The surface covered by the binder was a largely hydrophobic groove between helices of the ribonuclease VapC from Actinomycetes, edged by loops and by charged and polar side chains. The binder was a 69-residue minibinder with two helices. All structures and outcomes here were computed from predicted models of the interface, and none was measured.

Target sequence: MIVIDSGPLVAAINVRDDHHASCAHLLRSHPGPLLVPATVVTEVCQLVEKRQGSKAEAAFLNSFGNGLVLVDLTNEDLSRMGDLVATYASLPLGAVDASVISIAERLGLSQVATLDRRHFTVVRPRHLDALTLLPGQL

Starting binder sequence: MQYYQQPRFLMIRLWELFFKYPSPDLSEAEEREFRRQEAEIVRQFRIVRPLLEANLARRAAGGPPDNNQ

Modelled complex:
């Protein structure tokens, strides 16, 4: 299983994105379920609607149950996200990135799909020494 | 190729189709071609989706996966 941040999804939706090929390949080939936090759903929808329009946004939403798996936040996730955002205020760590980390911690997952390698390298998860970030370096 | 990986290929193809034909200003010819390609992808989803749903139902009913491997 892998937790998916907004960057790889936006890149996979946009054929002209510099990271399109690597992110689309990751999403096609990863062996486990593709877990998408509810926060990431909202962020991707806002970007896709603005850049590409409502048809593309609807196609993304219709992918849930057809390739993507929604992960809702719990009250415990929100509490953990508050701690993370406060701890990493100087970065700053955003609430969406904090939700990805909280879900990875709660589900015991080692893999995160992200294009923001700096933020996810700096943040120290509670359950592991480091997260494995995909797609990998070239 | 595993059948659950085929929905992801169709998902990506559908995203790429919507990128190629951005709303709102398609010509009649573009709209017809978009609908033709969309219908083919949806047809392929209808074949694959029942297999995926049946597999998910079996896993939910069968309890935890075998971890001996």

At the start, the binder's first helix laid M11, I12 and W15 along the groove, and its second helix reached target N66. Each candidate was made from the running best, initially this starting design.

The first candidate combined R8->G in the binder's first helix with F45->Q in the second. R8 had rested against target R28 and L34 and hydrogen-bonded to the backbone of H30 and G32, while F45 had touched target N66. Edited this way, the binder was predicted to bind far more strongly, and it became the running best. G8 only grazed the target and Q45 kept its partner, but binder Q6 now met target S29, and binder P7 met target P31 and G32. Removing the long arginine may have let the start of the helix settle closer, although neither swap was tested alone.

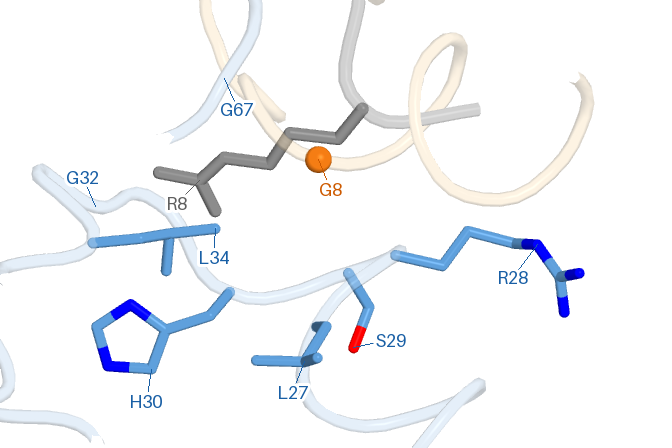
R8->G near target L27, R28, H30, G32 and L34, with the old side chain in gray, the new residue in orange and target residues in blue. These views use one predicted model apiece and draw its polar contacts as dashes; a bond that most other predictions lack is treated as absent in the text.

The next swap was F9->Y, at a first-helix position where the phenyl ring had leaned on target R28. The predicted outcome for engagement of the target was essentially no change, so F9 stayed. Tyrosine lay against the same arginine, and its added hydroxyl apparently found nothing useful to do.

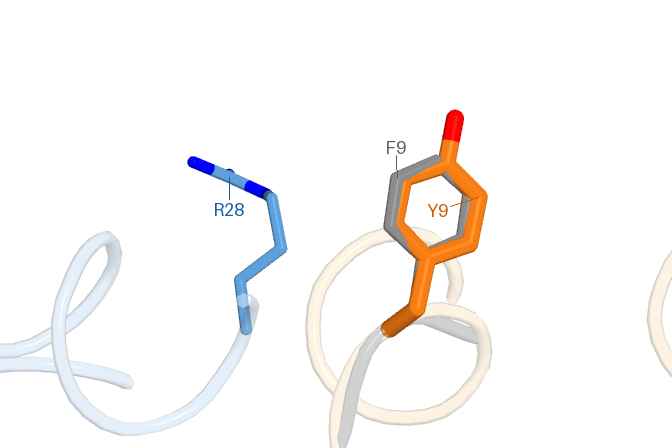
F9->Y beside target R28.

F9->I replaced that same ring against target R28 with a branched aliphatic side chain. Swapping it in was expected to leave an about equally good binder, and the running best stood. Isoleucine also touched target R28, which suggested that this contact did not require an aromatic ring.

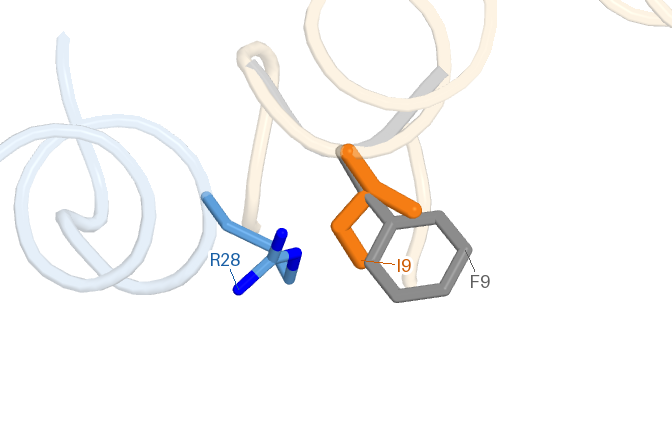
F9->I beside target R28.

F34->D and L56->G both changed the second helix, where F34 had touched target K55 and L56 had touched target P33 and V69. For this variant, the interface was predicted to bind far worse, and the swaps were dropped. The binder could not be placed reliably, so there were no new contacts to read. Losing either hydrophobic contact could have mattered, and both aspartate and glycine tend to destabilize the body of a helix.

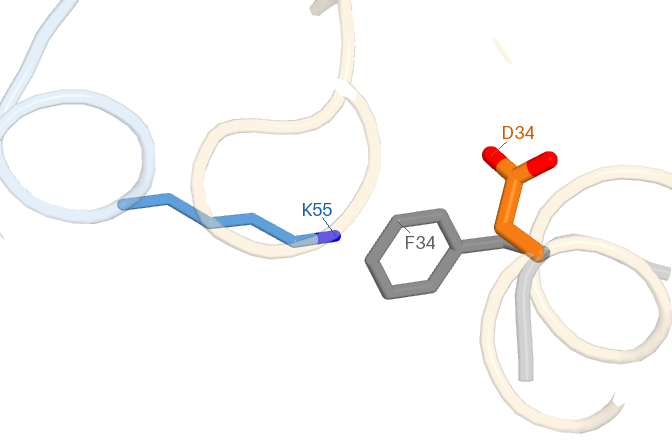
F34->D near target K55, with the variant laid onto the earlier design's pose.

Another candidate paired E16->G with F34->L. Binder E16, in the first helix, had formed a salt bridge with target R28, and F34 had lain against target K55. On evaluation, this binder was predicted to bind far more weakly than the running best, and it was set aside. No dependable pose emerged. Glycine would have removed the charge pair and loosened the helix, but its effect could not be separated from that of the leucine.

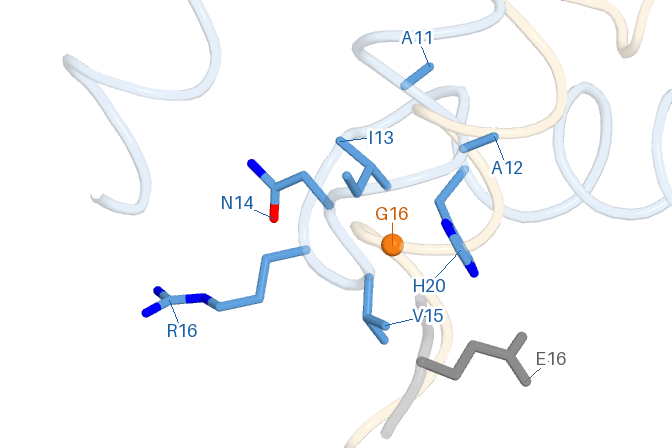
E16->G near target I13, V15 and H20, with the variant laid onto the earlier design's pose.

F18->V shortened a side chain late in the first helix that had contacted target K55 and A59. With valine in place, modelled binding was stronger than for the running best, and the swap was carried forward. V18 kept target K55 and touched A56 in place of A59. A compact hydrophobic group probably fitted against this target helix more comfortably than a large ring.

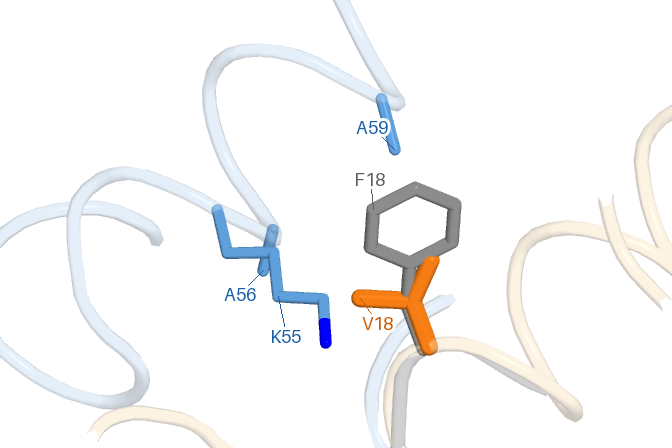
F18->V beside target K55, A56 and A59.

F19->Q and F34->Q turned two binder rings into polar amides. F19, in the first helix, had covered the target loop of N14, V15 and R16, while F34 had met target K55. So edited, the binder was expected to bind far less strongly, and both phenylalanines were retained. The variant's position on the target was uncertain. Lost nonpolar packing was a plausible cause, though either swap could have been responsible.

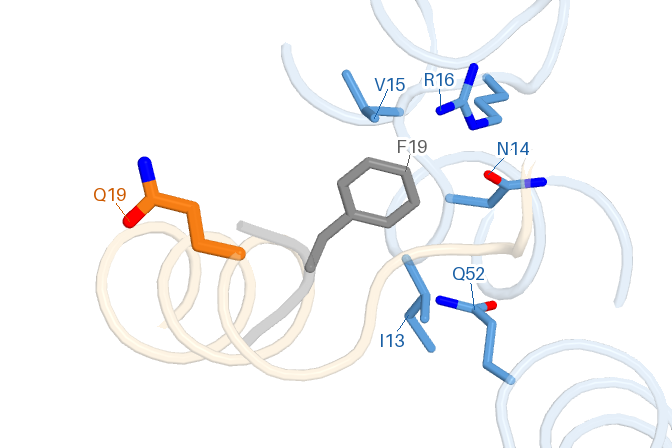
F19->Q near target N14, V15, R16 and Q52.

W15->Y came together with N67->E. Binder W15 had sat among target L9, A12, I13, A59, F60, S63 and L68, with a hydrogen bond to S63. Binder N67, in the tail, had only brushed target G108, S110 and L128. The computed outcome for engagement was a large loss, and the pair was discarded. The models gave no trustworthy arrangement of the complex. Tyrosine seemed the likelier cause, since it would bring a smaller ring and a hydroxyl into a mostly nonpolar pocket, but the tail swap was not excluded.

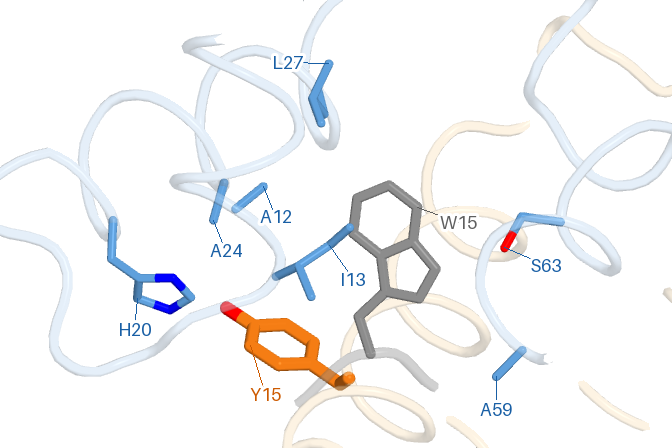
W15->Y among target A12, I13, L27, A59 and S63.

G8->N was paired with Y21->W. Binder G8 had skimmed target L27, R28 and L34, and Y21, in the loop after the first helix, had made a backbone hydrogen bond to target K55. Swapping in both left a binder predicted to be weaker, so the running best held. N8 touched target R28 and hydrogen-bonded to the backbone of L27 and H30, while W21 lay against target K55. Binder W15, V18 and F19 gained contacts too, but Q6 and P7 lost theirs with target S29, P31 and G32. Those contacts had also been absent with arginine at position 8, hinting that these side chains held the start of the helix away, although W21 may have contributed.

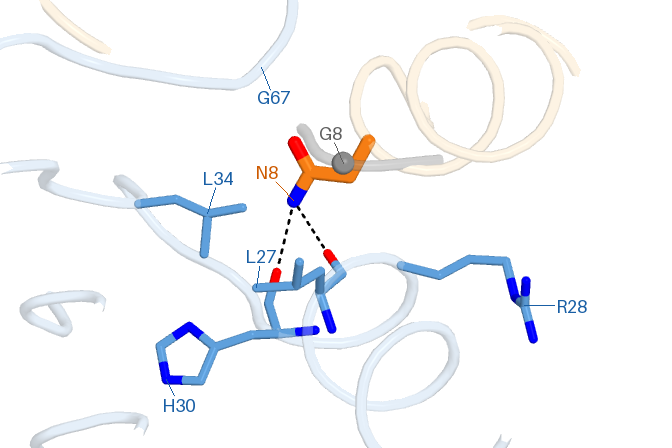
G8->N near target L27, R28, H30 and L34.

The next candidate carried R13->A and D66->P. Binder R13, in the first helix, had no persistent contact with the target. Binder D66, in the tail, had touched target M1 and L109 and hydrogen-bonded to the M1 backbone. This variant's interface was computed to bind far worse, and it was not kept. Without a credible pose, the cause stayed open. Proline may have disrupted the tail's contacts, or R13 may have supported the binder's own fold.

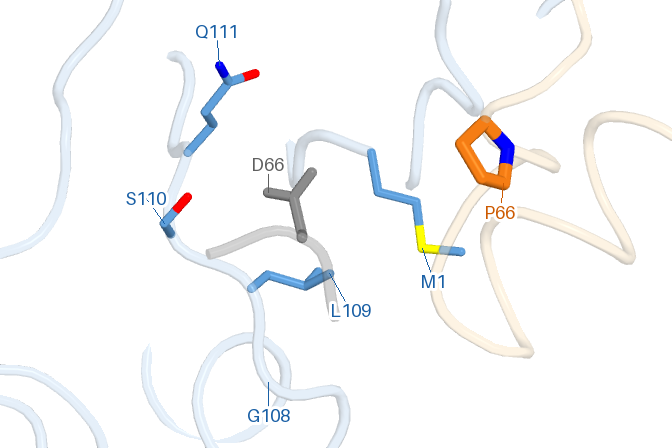
D66->P near target M1, G108, L109 and S110, with the variant laid onto the earlier design's pose.

N67->D put a negative charge at the tail position that had lightly touched target G108, S110 and L128. When evaluated, this binder was predicted to bind about as strongly as the running best, which remained unchanged. D67 made no lasting contact, so the asparagine's faint contacts had probably been worth little.

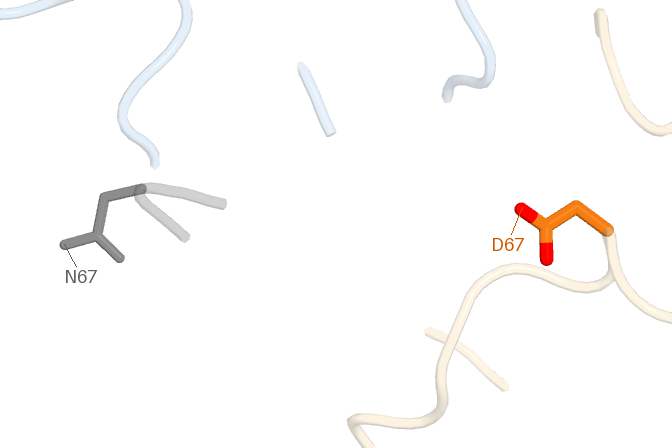
N67->D, with the old binder laid onto the new pose and no target residue close enough to be drawn.

Q45->M and N67->K were tried together. Binder Q45 had rested on target N66, and binder N67 had grazed target G108, S110 and L128. With both in place, predicted binding was about the same as for the running best, and neither was adopted. M45 still touched target N66, while K67 found no regular partner. The tail position thus appeared to tolerate either charge.

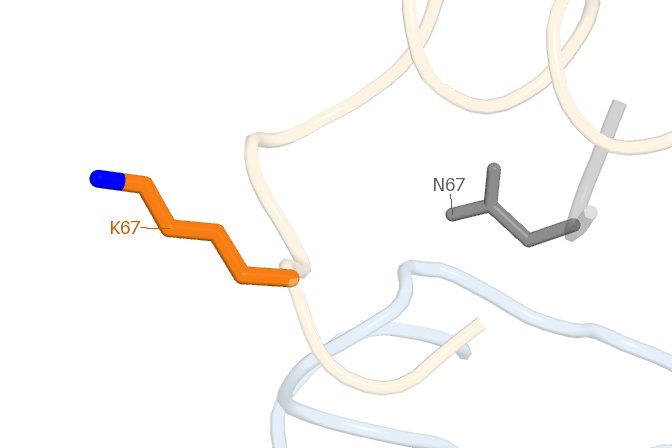
N67->K, with the old binder laid onto the new pose and no target residue near enough to show.

W15->V was combined with S23->Y. Binder W15 had filled the pocket around target I13, F60 and S63, and S23, in the loop between the binder's helices, had just reached target K55. Given these swaps, the binder was predicted to bind far less strongly, and it was rejected. V15 touched only target I13, and the hydrogen bond to S63 was gone. Y23 leaned on target K55 and binder P7 gained target L34 and G67, while binder Y21 lost its backbone hydrogen bond. The added contacts probably could not make up for a largely emptied pocket.

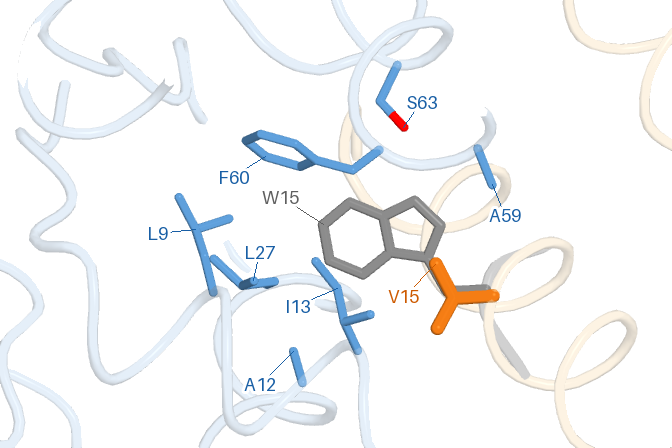
W15->V among target L9, A12, I13, A59, F60 and S63.

Q69->E changed the binder's C-terminal residue, which had made no consistent contact with the target. The expected outcome for engagement was no real change, and Q69 stayed. Glutamate also lacked a steady partner, as would suit a chain end exposed to solvent.

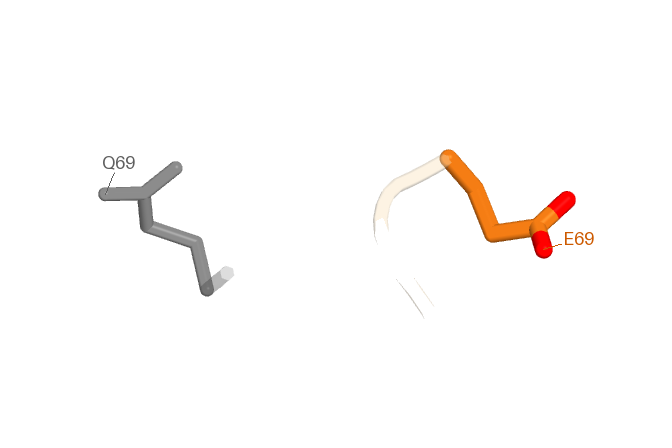
Q69->E, with the old binder laid onto the new pose and no target residue within drawing range.

W15->F and S23->Q again altered the binder's pocket tryptophan, hydrogen-bonded to target S63, and the serine that had brushed target K55. Swapping these in left a far weaker binder in the prediction, so the running best was kept. F15 reached target A12, I13, A59 and F60 but missed L9, S63 and L68, and Q23 lay against target K55. Phenylalanine lacks both the reach of an indole and its hydrogen-bond donor, which was the likeliest explanation, although the swap was not isolated.

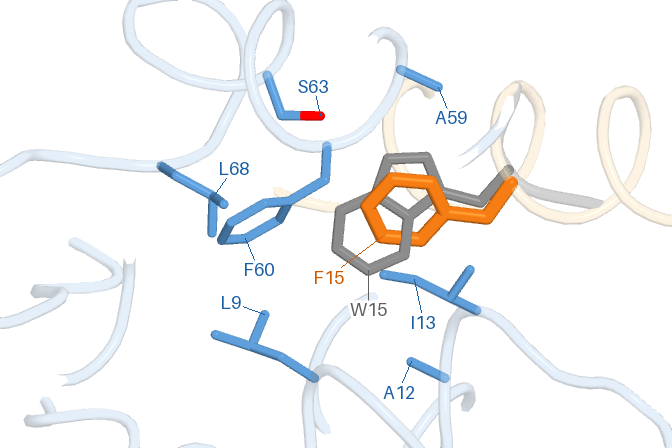
W15->F among target L9, A12, I13, A59, F60, S63 and L68.

P7->W changed a residue early in the first helix that had sat against target P31 and G32. For this variant, the interface was modelled as binding far worse, and the swap was not carried forward. W7 lay instead against a different target loop, at G65, N66 and G67. The bulky ring may have fitted poorly at this edge of the site, but the contacts alone did not explain the size of the loss.

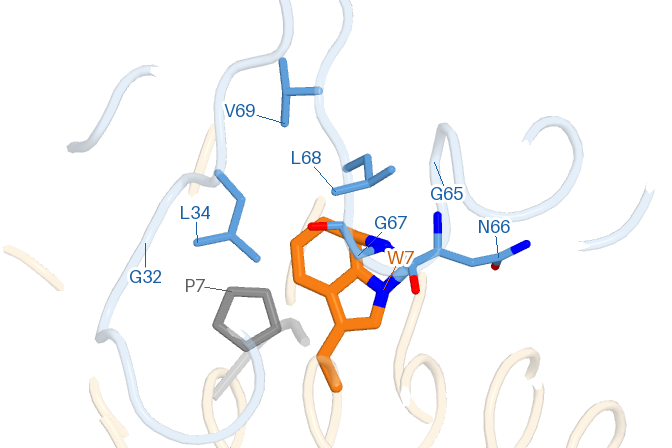
P7->W near target G32, L34, G65, N66 and G67.

P7->L was paired with F9->D. Binder P7 had touched target P31 and G32, and F9 had leaned on target R28. Once evaluated, this binder was predicted to bind more strongly than the running best, and it took over. L7 met target N66, and D9 formed a salt bridge with target R28. Binder Y4 gained target G32 and P33, and binder Q5 hydrogen-bonded to the backbone of target S29, while binder Q6 and L56 lost their contacts. Charge pairing may have suited the arginine better than nonpolar packing, and leucine may have fitted where tryptophan was too large, but neither swap could be credited alone.

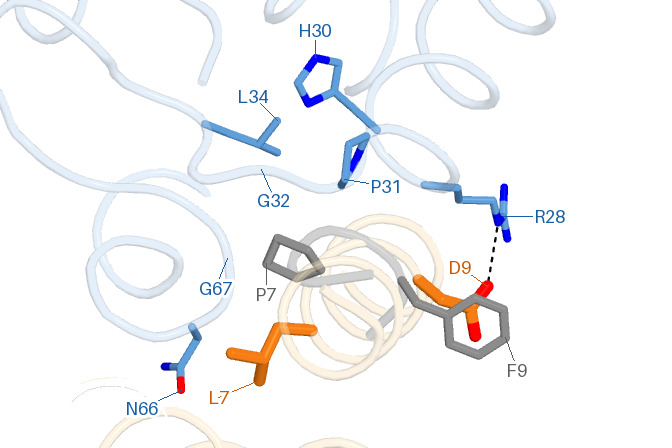
P7->L and F9->D near target R28, P31, G32 and N66.

That candidate was the best overall. It carried P7->L, R8->G, F9->D, F18->V and F45->Q, had a confidently modelled interface, and was predicted to bind far better than the start.

Final binder sequence: MQYYQQLGDLMIRLWELVFKYPSPDLSEAEEREFRRQEAEIVRQQRIVRPLLEANLARRAAGGPPDNNQ

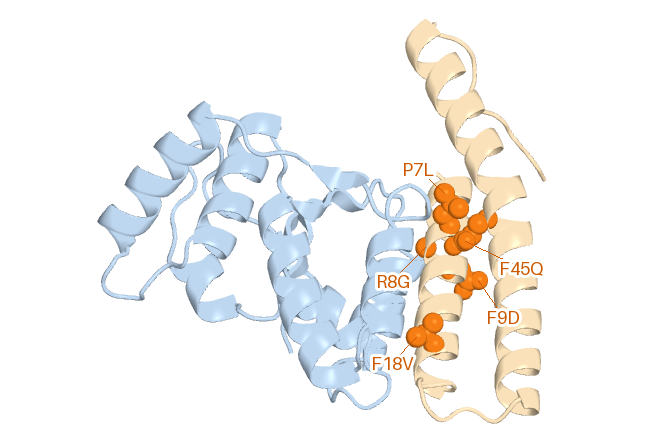
The whole final complex, with the target in pale blue, the binder in pale orange and the side chains that differ from the start as orange spheres.

The predictions favored a binder helix anchored by W15, which filled the target's hydrophobic pocket and hydrogen-bonded to target S63, with nonpolar M11 and I12 beside it. At one end of that helix they favored a compact V18 against target K55 and A56, alongside an aromatic F19 over the target loop from N14 to R16 and an acidic E16, which finally hydrogen-bonded to target H20. At the other end they favored glycine at binder position 8, with a medium-sized leucine at 7 and an aspartate at 9 facing target R28. Binder positions 45, 67 and 69 appeared tolerant of the alternatives tried.

The predictions disfavored tryptophan at binder position 7 and every candidate that shrank W15 or replaced the F34 ring beside target K55. They also went against candidates that removed binder E16 or F19, or put asparagine at 8, glycine at 56 or proline at 66. Apart from P7->W, all of these came in pairs of swaps, so they were grounds for caution at those positions without settling which residue was responsible.